# Mutating a nanobody against an alphaproteobacterial response regulator

The target was a response regulator from Alphaproteobacteria: MARVLVVEDEFVIALNASMLLEDEGMLVDTAYDGAEALEMIVSNPPSLIVTDYMMPVMDGLELITALRRQGWRGPIILATAISEDRLPSNYKGGHDAYISKPYMAGDFVSLVKELLARAGQ

The starting binder was a 121-residue nanobody: QVQLQESGGGLVQPGGSLRLSCAASGRLPNVIFVSWFRQAPGKEREFVATALWKSGKTFYADSVQGRFTVSRDNAKNTVYLQMNSLKPEDTAVYYCAIGSRDDYGDREYYWGQGTQVTVSS

Co-folded model of the target and the binder:
């Protein structure tokens, strides 16, 4: 059973994302900022991470950068209202997929399943 | 089989205060969060407030920020919603909800039966 970490500072958005993935048979953990997410990844590594960009304390780009520097190699989806071409120029990439918010439930679930299938190879 | 029971609702004048309680019957291992939602007549159920169990972090809807406070008494397994400076638009049935994990790691969601809050001059 795949384990997904949802990193999102808005509770209802995190809850809705979690419920969509749980309905598909996934185990879902939730972190509400990037620092919490890092702690959770160390103690229970997920199969996939979905992270927002704009979060207090540690934003999603900082989280992605920290994970890649620490050698975590799983798939990462960046989910944000900020268009991909407007991400800061100093961000070196590191996400495997991007989805703009607000997203359609079917698109979100399909993207997560696609990346999980690729990683399971 | 866990049941949630809200109490503390009633009729109050604008500017008044109420304190809602949510008590669980039965054992709830691995609680993740406790939330309050409300539903006004003719409207969709909406988020009010949440307390995360482990960290104690709280979240509030913009419409209640600064007026409502969610808290818990771990010794009594009871969650409270303190509602101050009540307005007519706060009139609704208030529901508590609990997210927890079962023995297999799946998230389980529990809802109470609701308690009526009426704010009227």
């Amino acid at each position: 059973m795949a384990r997904v970490l949802v990193v999102e500072d808005e509770f209802v958005i995190a809850l809705n994302a979690s419920m969509l993935l749980e309905d598909e048979g996934m185990l879902v953990d939730t972190a509400y900022d990037g620092a919490e997410a890092l702690e959770m990844i160390v103690s229970n590594p997920p199969s996939l991470i979905v992270t927002d960009y704009m979060m207090p304390v540690m934003d999603g780009l900082e989280l992605i950068t920290a994970l890649r520097r620490q050698g975590w190699r799983g798939p990462i989806i960046l989910a944000t209202a900020i268009s991909e071409d407007r991400l800061p120029s100093n961000y070196k990439g590191g996400h495997d997929a991007y989805i703009s918010k607000p997203y359609m439930a079917g698109d979100f679930v399909s993207l997560v399943k696609e990346l999980l299938a690729r990683a399971g190879q | 089989q866990v049941q949630l029971q809200e109490s503390g609702g009633g009729l109050v004048q604008p500017g008044g205060s109420l304190r809602l309680s949510c008590a669980a019957s039965g054992r709830l291992p691995n609680v993740i969060f406790v939330s309050w939602f409300r539903q006004a007549p003719g409207k969709e159920r909406e988020f009010v407030a949440t307390a995360l169990w482990k960290s104690g972090k709280t979240f509030y809807a913009d419409s209640v920020q600064g007026r409502f406070t969610v808290s818990r008494d771990n010794a009594k397994n009871t969650v409270y919603l303190q509602m101050n400076s009540l307005k007519p638009e706060d009139t609704a049935v208030y529901y508590c909800a609990i997210g927890s994990r079962d023995d297999y790691g799946d998230r389980e969601y529990y809802w109470g039966q609701g308690t009526q809050v009426t704010v009227s001059s």

Numbering runs sequentially along each chain, without an antibody scheme. All structures and binding outcomes here were computed, and none was measured in an experiment.

The target's site combined a hydrophobic patch (F11, V12, L15, M19 and Y32) with polar groups on E22, D29, T30 and D33. Binder F33 in CDR1, F47 in the framework, and T50 and F59 in CDR2 gathered around target F11. Nearby, binder L52 rested on target Y32, and binder K57 paired with target D33. From CDR3, binder R101, R107 and Y109 reached the helix carrying target E22 and the strand carrying target D29.

## Step 1: I32L

Consider I32L, which improved predicted binding over the starting design. Neither isoleucine nor leucine at this CDR1 position made lasting contact with the target, so the contacts did not explain the gain. The variant became the current lead.

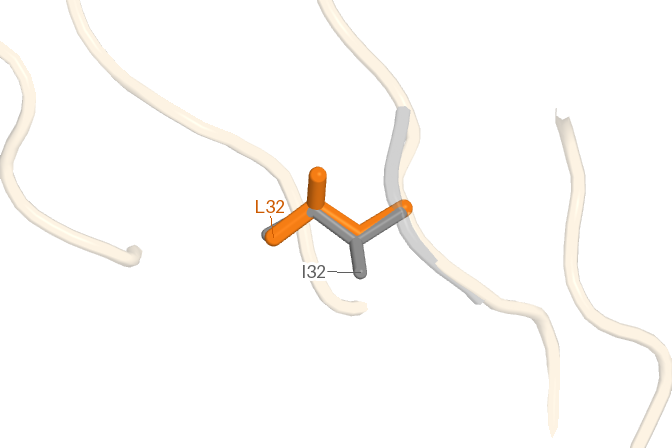
I32L, with the old side chain gray and the new one orange; target residues, blue in other close-ups, are too distant to appear. The close-ups each come from a single predicted structure, whose polar contacts are dashed; the discussion ignores those that don't recur across predictions.

## Step 2: F33M and R107V

The F33M and R107V mutant was classed as strongly affinity-reducing in the prediction. Binder F33 had lain against target F11 and L15. Binder R107 had leaned on target E22, formed a salt bridge with it, and hydrogen-bonded to target T30.

The mutant could not be placed reliably on the target. Losing either the aromatic ring or the long, charged side chain might have been responsible, and neither mutation was kept.

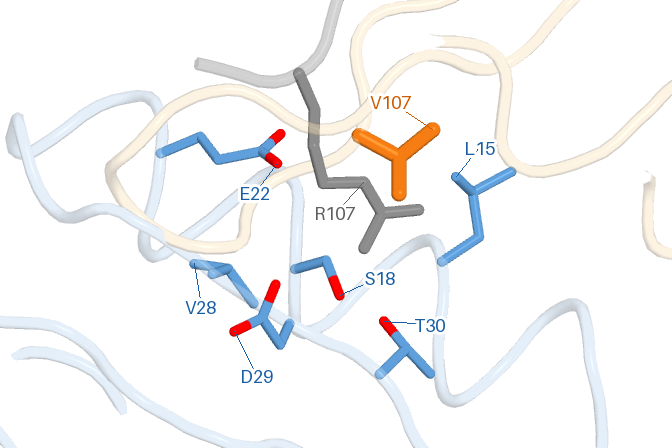
R107V, with target residues including E22 and T30.

## Step 3: R101S and Y109F

Once R101S and Y109F were introduced, the binder was predicted to bind far more loosely. Binder R101 had formed a salt bridge with target D29 and a hydrogen bond to the backbone of target V28. Binder Y109 had covered target L15, M19 and E22, also hydrogen-bonding to that glutamate.

No dependable bound arrangement emerged. Serine lacks arginine's reach and charge, and phenylalanine lacks tyrosine's hydroxyl, so either could have weakened the polar attachment. The current lead stayed.

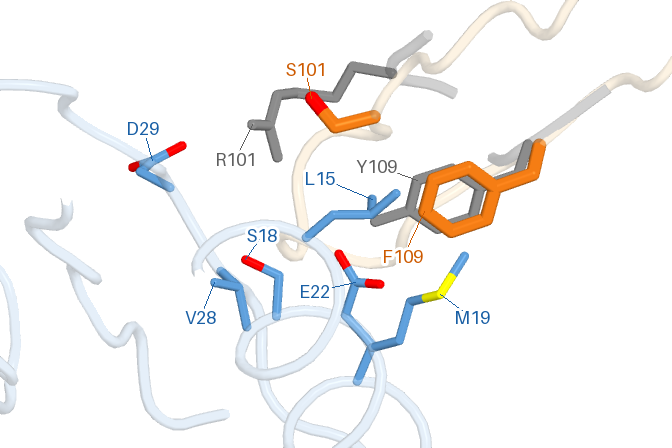
R101S and Y109F, with target L15, M19, E22, V28 and D29.

## Step 4: Y109H

Modelling Y109H suggested much poorer binding, and it was discarded. The binder's position became uncertain, leaving histidine's contacts unknown. Its smaller, more polar ring probably could not both cover target L15 and M19 and reach target E22, as tyrosine had.

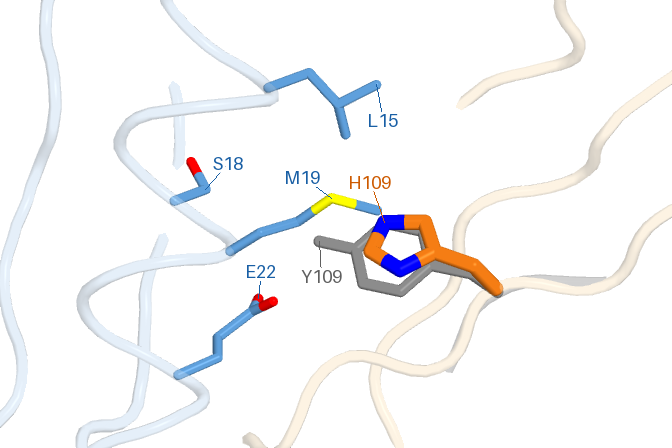
Y109H, with target L15, S18, M19 and E22.

## Step 5: G105T

Next came G105T, which greatly worsened predicted binding. This CDR3 glycine had only grazed target L27, yet the threonine variant had no trustworthy fit. Glycine fits tight spaces and allows backbone angles that a branched residue resists, so the loop may have needed its small size or flexibility. Glycine was retained.

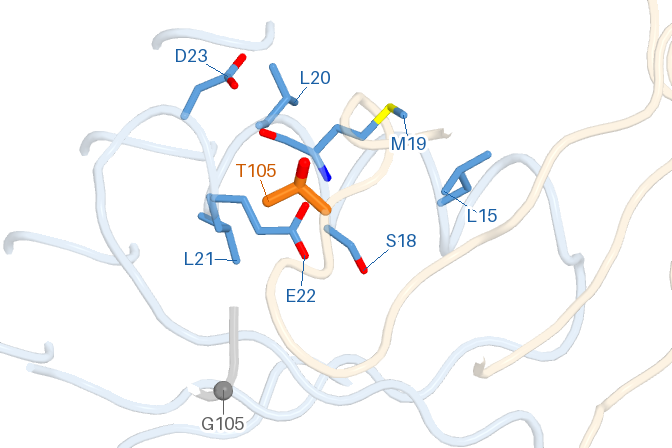
G105T, with target residues including L15, S18, M19 and E22.

## Step 6: L52F

The prediction classed L52F as sharply affinity-reducing. Binder L52 had sat against target Y32, whereas the phenylalanine variant could not be positioned with confidence. Aromatic rings can pair well, but the larger, stiffer side chain may have crowded this part of CDR2. The current lead kept leucine.

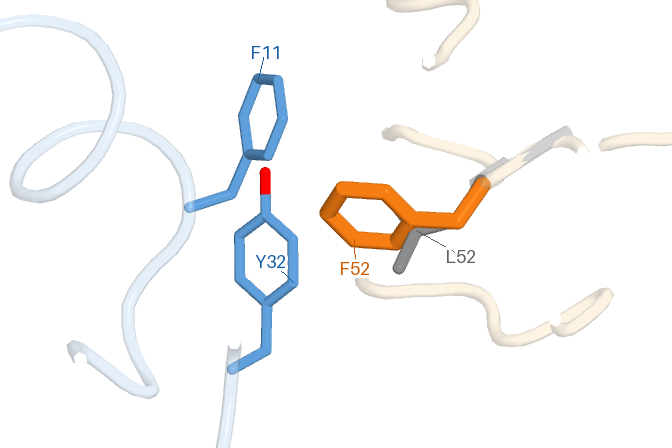
L52F, with target F11 and Y32.

## Step 7: D106H

With D106H in place, the binder was predicted to bind more tightly. The CDR3 aspartate had only brushed target M1 and L27, while histidine settled against both. A ring that is usually uncharged plausibly suited these hydrophobic neighbours better than a carboxylate.

The gain came despite the loss of the salt bridge between binder K57 and target D33. The current lead now carried I32L and D106H.

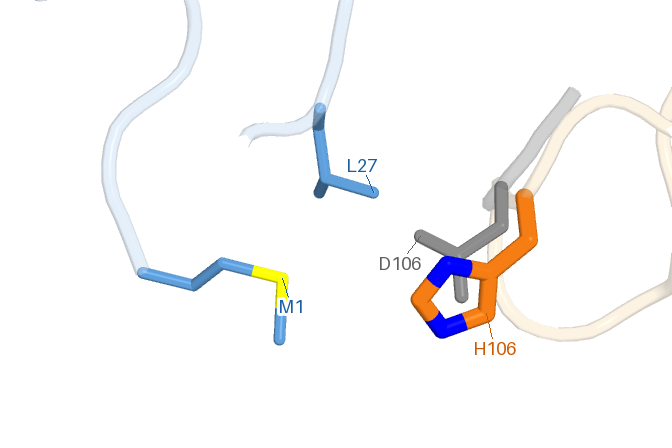
D106H, with target M1 and L27.

## Step 8: H106N

Evaluating H106N suggested about the same predicted binding. Asparagine lost the contact with target M1 and only skimmed target L27. This weakened the packing explanation for the previous step: removing aspartate's negative charge near an acidic target surface may have mattered more than adding a ring. Histidine stayed in the current lead.

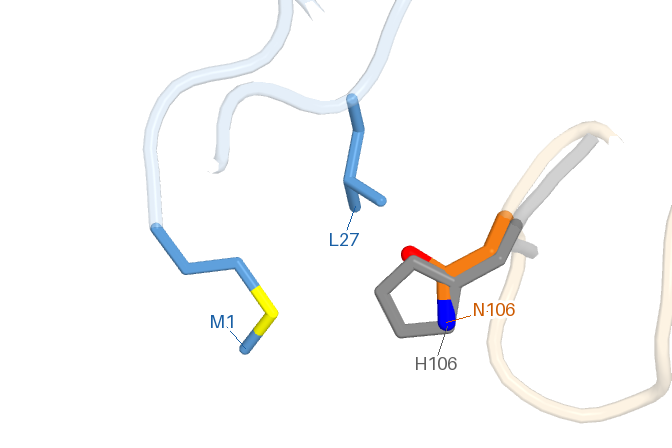
H106N, with target M1 and L27.

## Step 9: S35R and G105F

Consider S35R with G105F, which made predicted binding much worse. Binder S35 in CDR1 had lightly touched target F11, as binder G105 had target L27. With both small residues enlarged, no reliable complex was found. Crowding at either position was plausible, but their effects could not be separated, and both mutations were dropped.

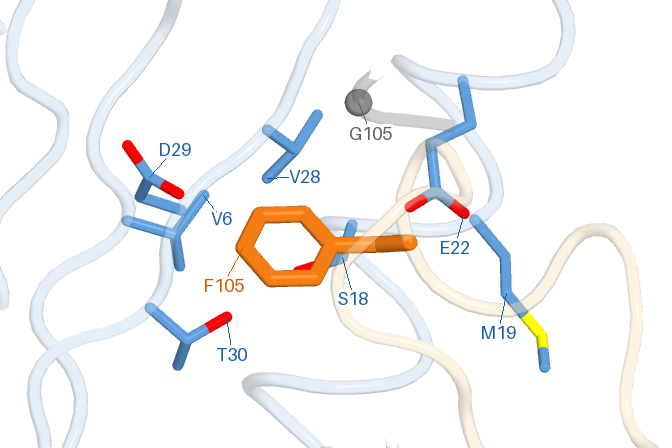
G105F, with target residues including S18, E22, V28 and T30.

## Step 10: G105K and R107Q

The G105K and R107Q mutant was computed to be strongly affinity-reducing. In the current lead, binder G105 lay beside target L27, while binder R107 hydrogen-bonded to target S18 and T30 and formed a salt bridge with target E22.

The mutant's placement was uncertain, and it was set aside. Net charge was preserved, so the loss more likely reflected the missing arginine interactions, the missing glycine, or both.

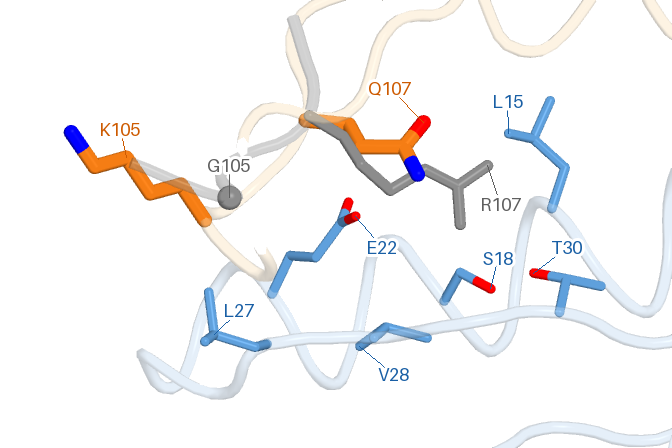
G105K and R107Q, with target S18, E22, L27 and T30.

## Step 11: T50V

Once T50V was made, the binder was expected to hold the target far more loosely. Binder T50 had pressed against target F11, and the valine variant yielded no credible arrangement. Valine has nearly the same shape, with a methyl replacing the hydroxyl. That hydroxyl may have supported the binder's local structure, although the target contacts did not show this. Threonine remained.

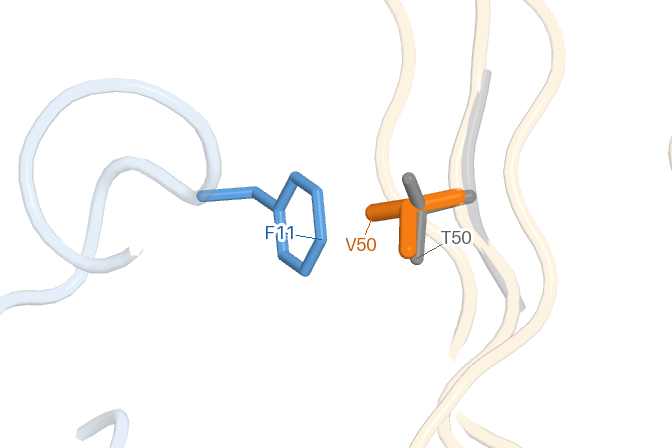
T50V, with target F11.

## Step 12: Y109L

Modelling Y109L pointed to far poorer binding. The binder shifted on the target, and leucine made no persistent contact to replace tyrosine's hold on target L15, M19 and E22. Together with the histidine result, this suggested a need for tyrosine's combination of broad ring and far-reaching hydroxyl. The current lead was unchanged.

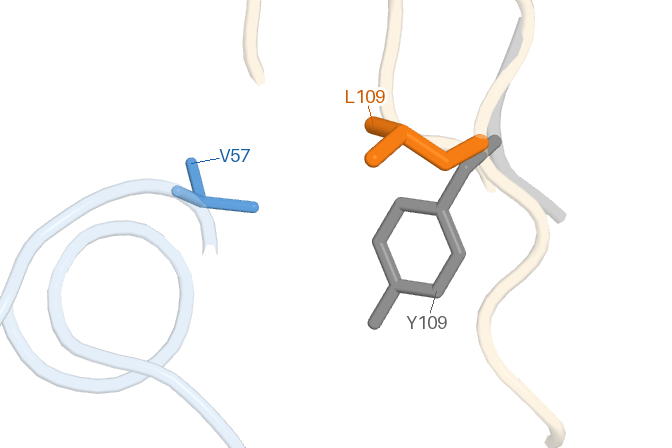
Y109L, with target V57.

## Step 13: F33L

Take F33L, which markedly worsened predicted binding and was not kept. Phenylalanine had contacted target F11 and L15, whereas leucine left the binding geometry unresolved. Hydrophobicity alone seemed insufficient here, perhaps because only the flat ring spanned both partners. Unlike the earlier pairing of F33M with R107V, this step isolated the position's importance.

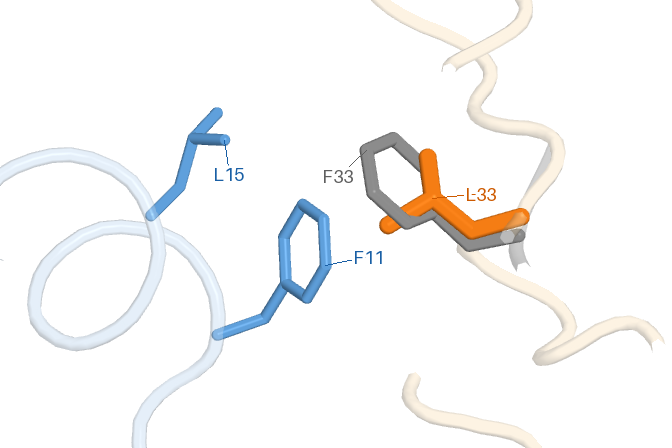
F33L, with target F11 and L15.

## Step 14: S35D

S35D was classed as severely reducing predicted affinity. Serine had made only glancing contact with target F11, and the aspartate variant found no convincing placement. Burying a charge beside that ring could have been costly, an explanation that might also apply to the earlier S35R. The current lead kept serine.

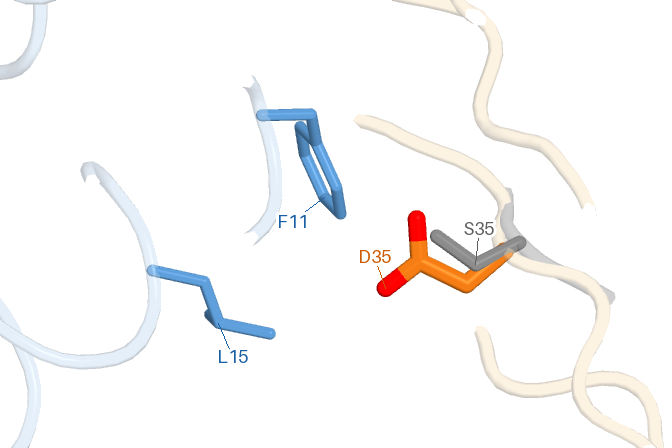
S35D, with target F11 and L15.

## Step 15: W53E and D103S

With W53E and D103S introduced, the binder was predicted to bind more tightly. Neither binder position 53 in CDR2 nor 103 in CDR3 consistently touched the target, before or after. The contacts therefore offered no explanation, and neither mutation could be credited alone. Both were carried forward.

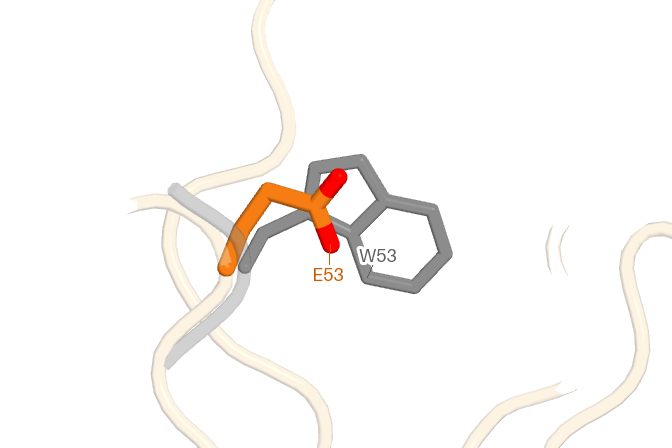
W53E, with no target residue near enough to be drawn.

## The design with I32L, W53E, D103S and D106H

The best design overall was: QVQLQESGGGLVQPGGSLRLSCAASGRLPNVLFVSWFRQAPGKEREFVATALEKSGKTFYADSVQGRFTVSRDNAKNTVYLQMNSLKPEDTAVYYCAIGSRDSYGHREYYWGQGTQVTVSS

Its predicted binding was far better than the starting design's, and its interface was modelled with confidence.

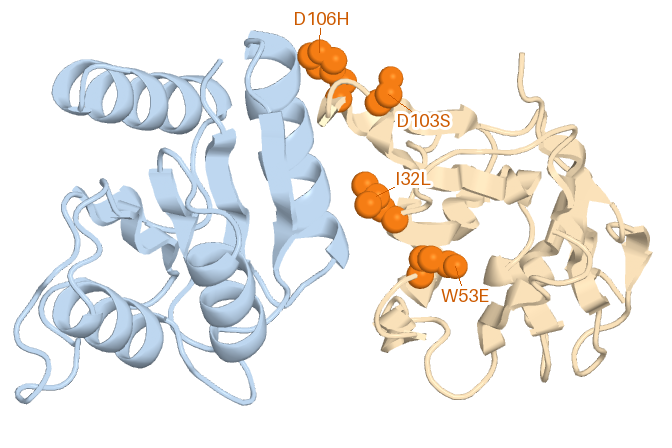
The whole final complex, with the target pale blue, the binder pale orange and side chains that differ from the start as orange spheres.

## What this target wants from a binder

The predictions favored aromatic packing around target F11, with phenylalanine at binder position 33. Binder F47 and F59 also contacted that ring but were never varied. Beside them, the preferred binder residues were a small, uncharged serine at 35, threonine over valine at 50, and leucine over phenylalanine at 52.

In CDR3, the predictions favored glycine at 105 and tyrosine at 109, the latter spanning target L15, M19 and E22. Histidine and asparagine served about equally at binder position 106. Binder R101 and R107 complemented target D29 and E22, although each arginine was replaced only alongside another mutation.

The modelled results argued against trimming the binder's aromatic residues at 33 and 109, charging position 35, or enlarging positions 52 and 105. Even conservative swaps in the central contacts were costly, while the predicted gains came from positions that initially had little or no contact with the target.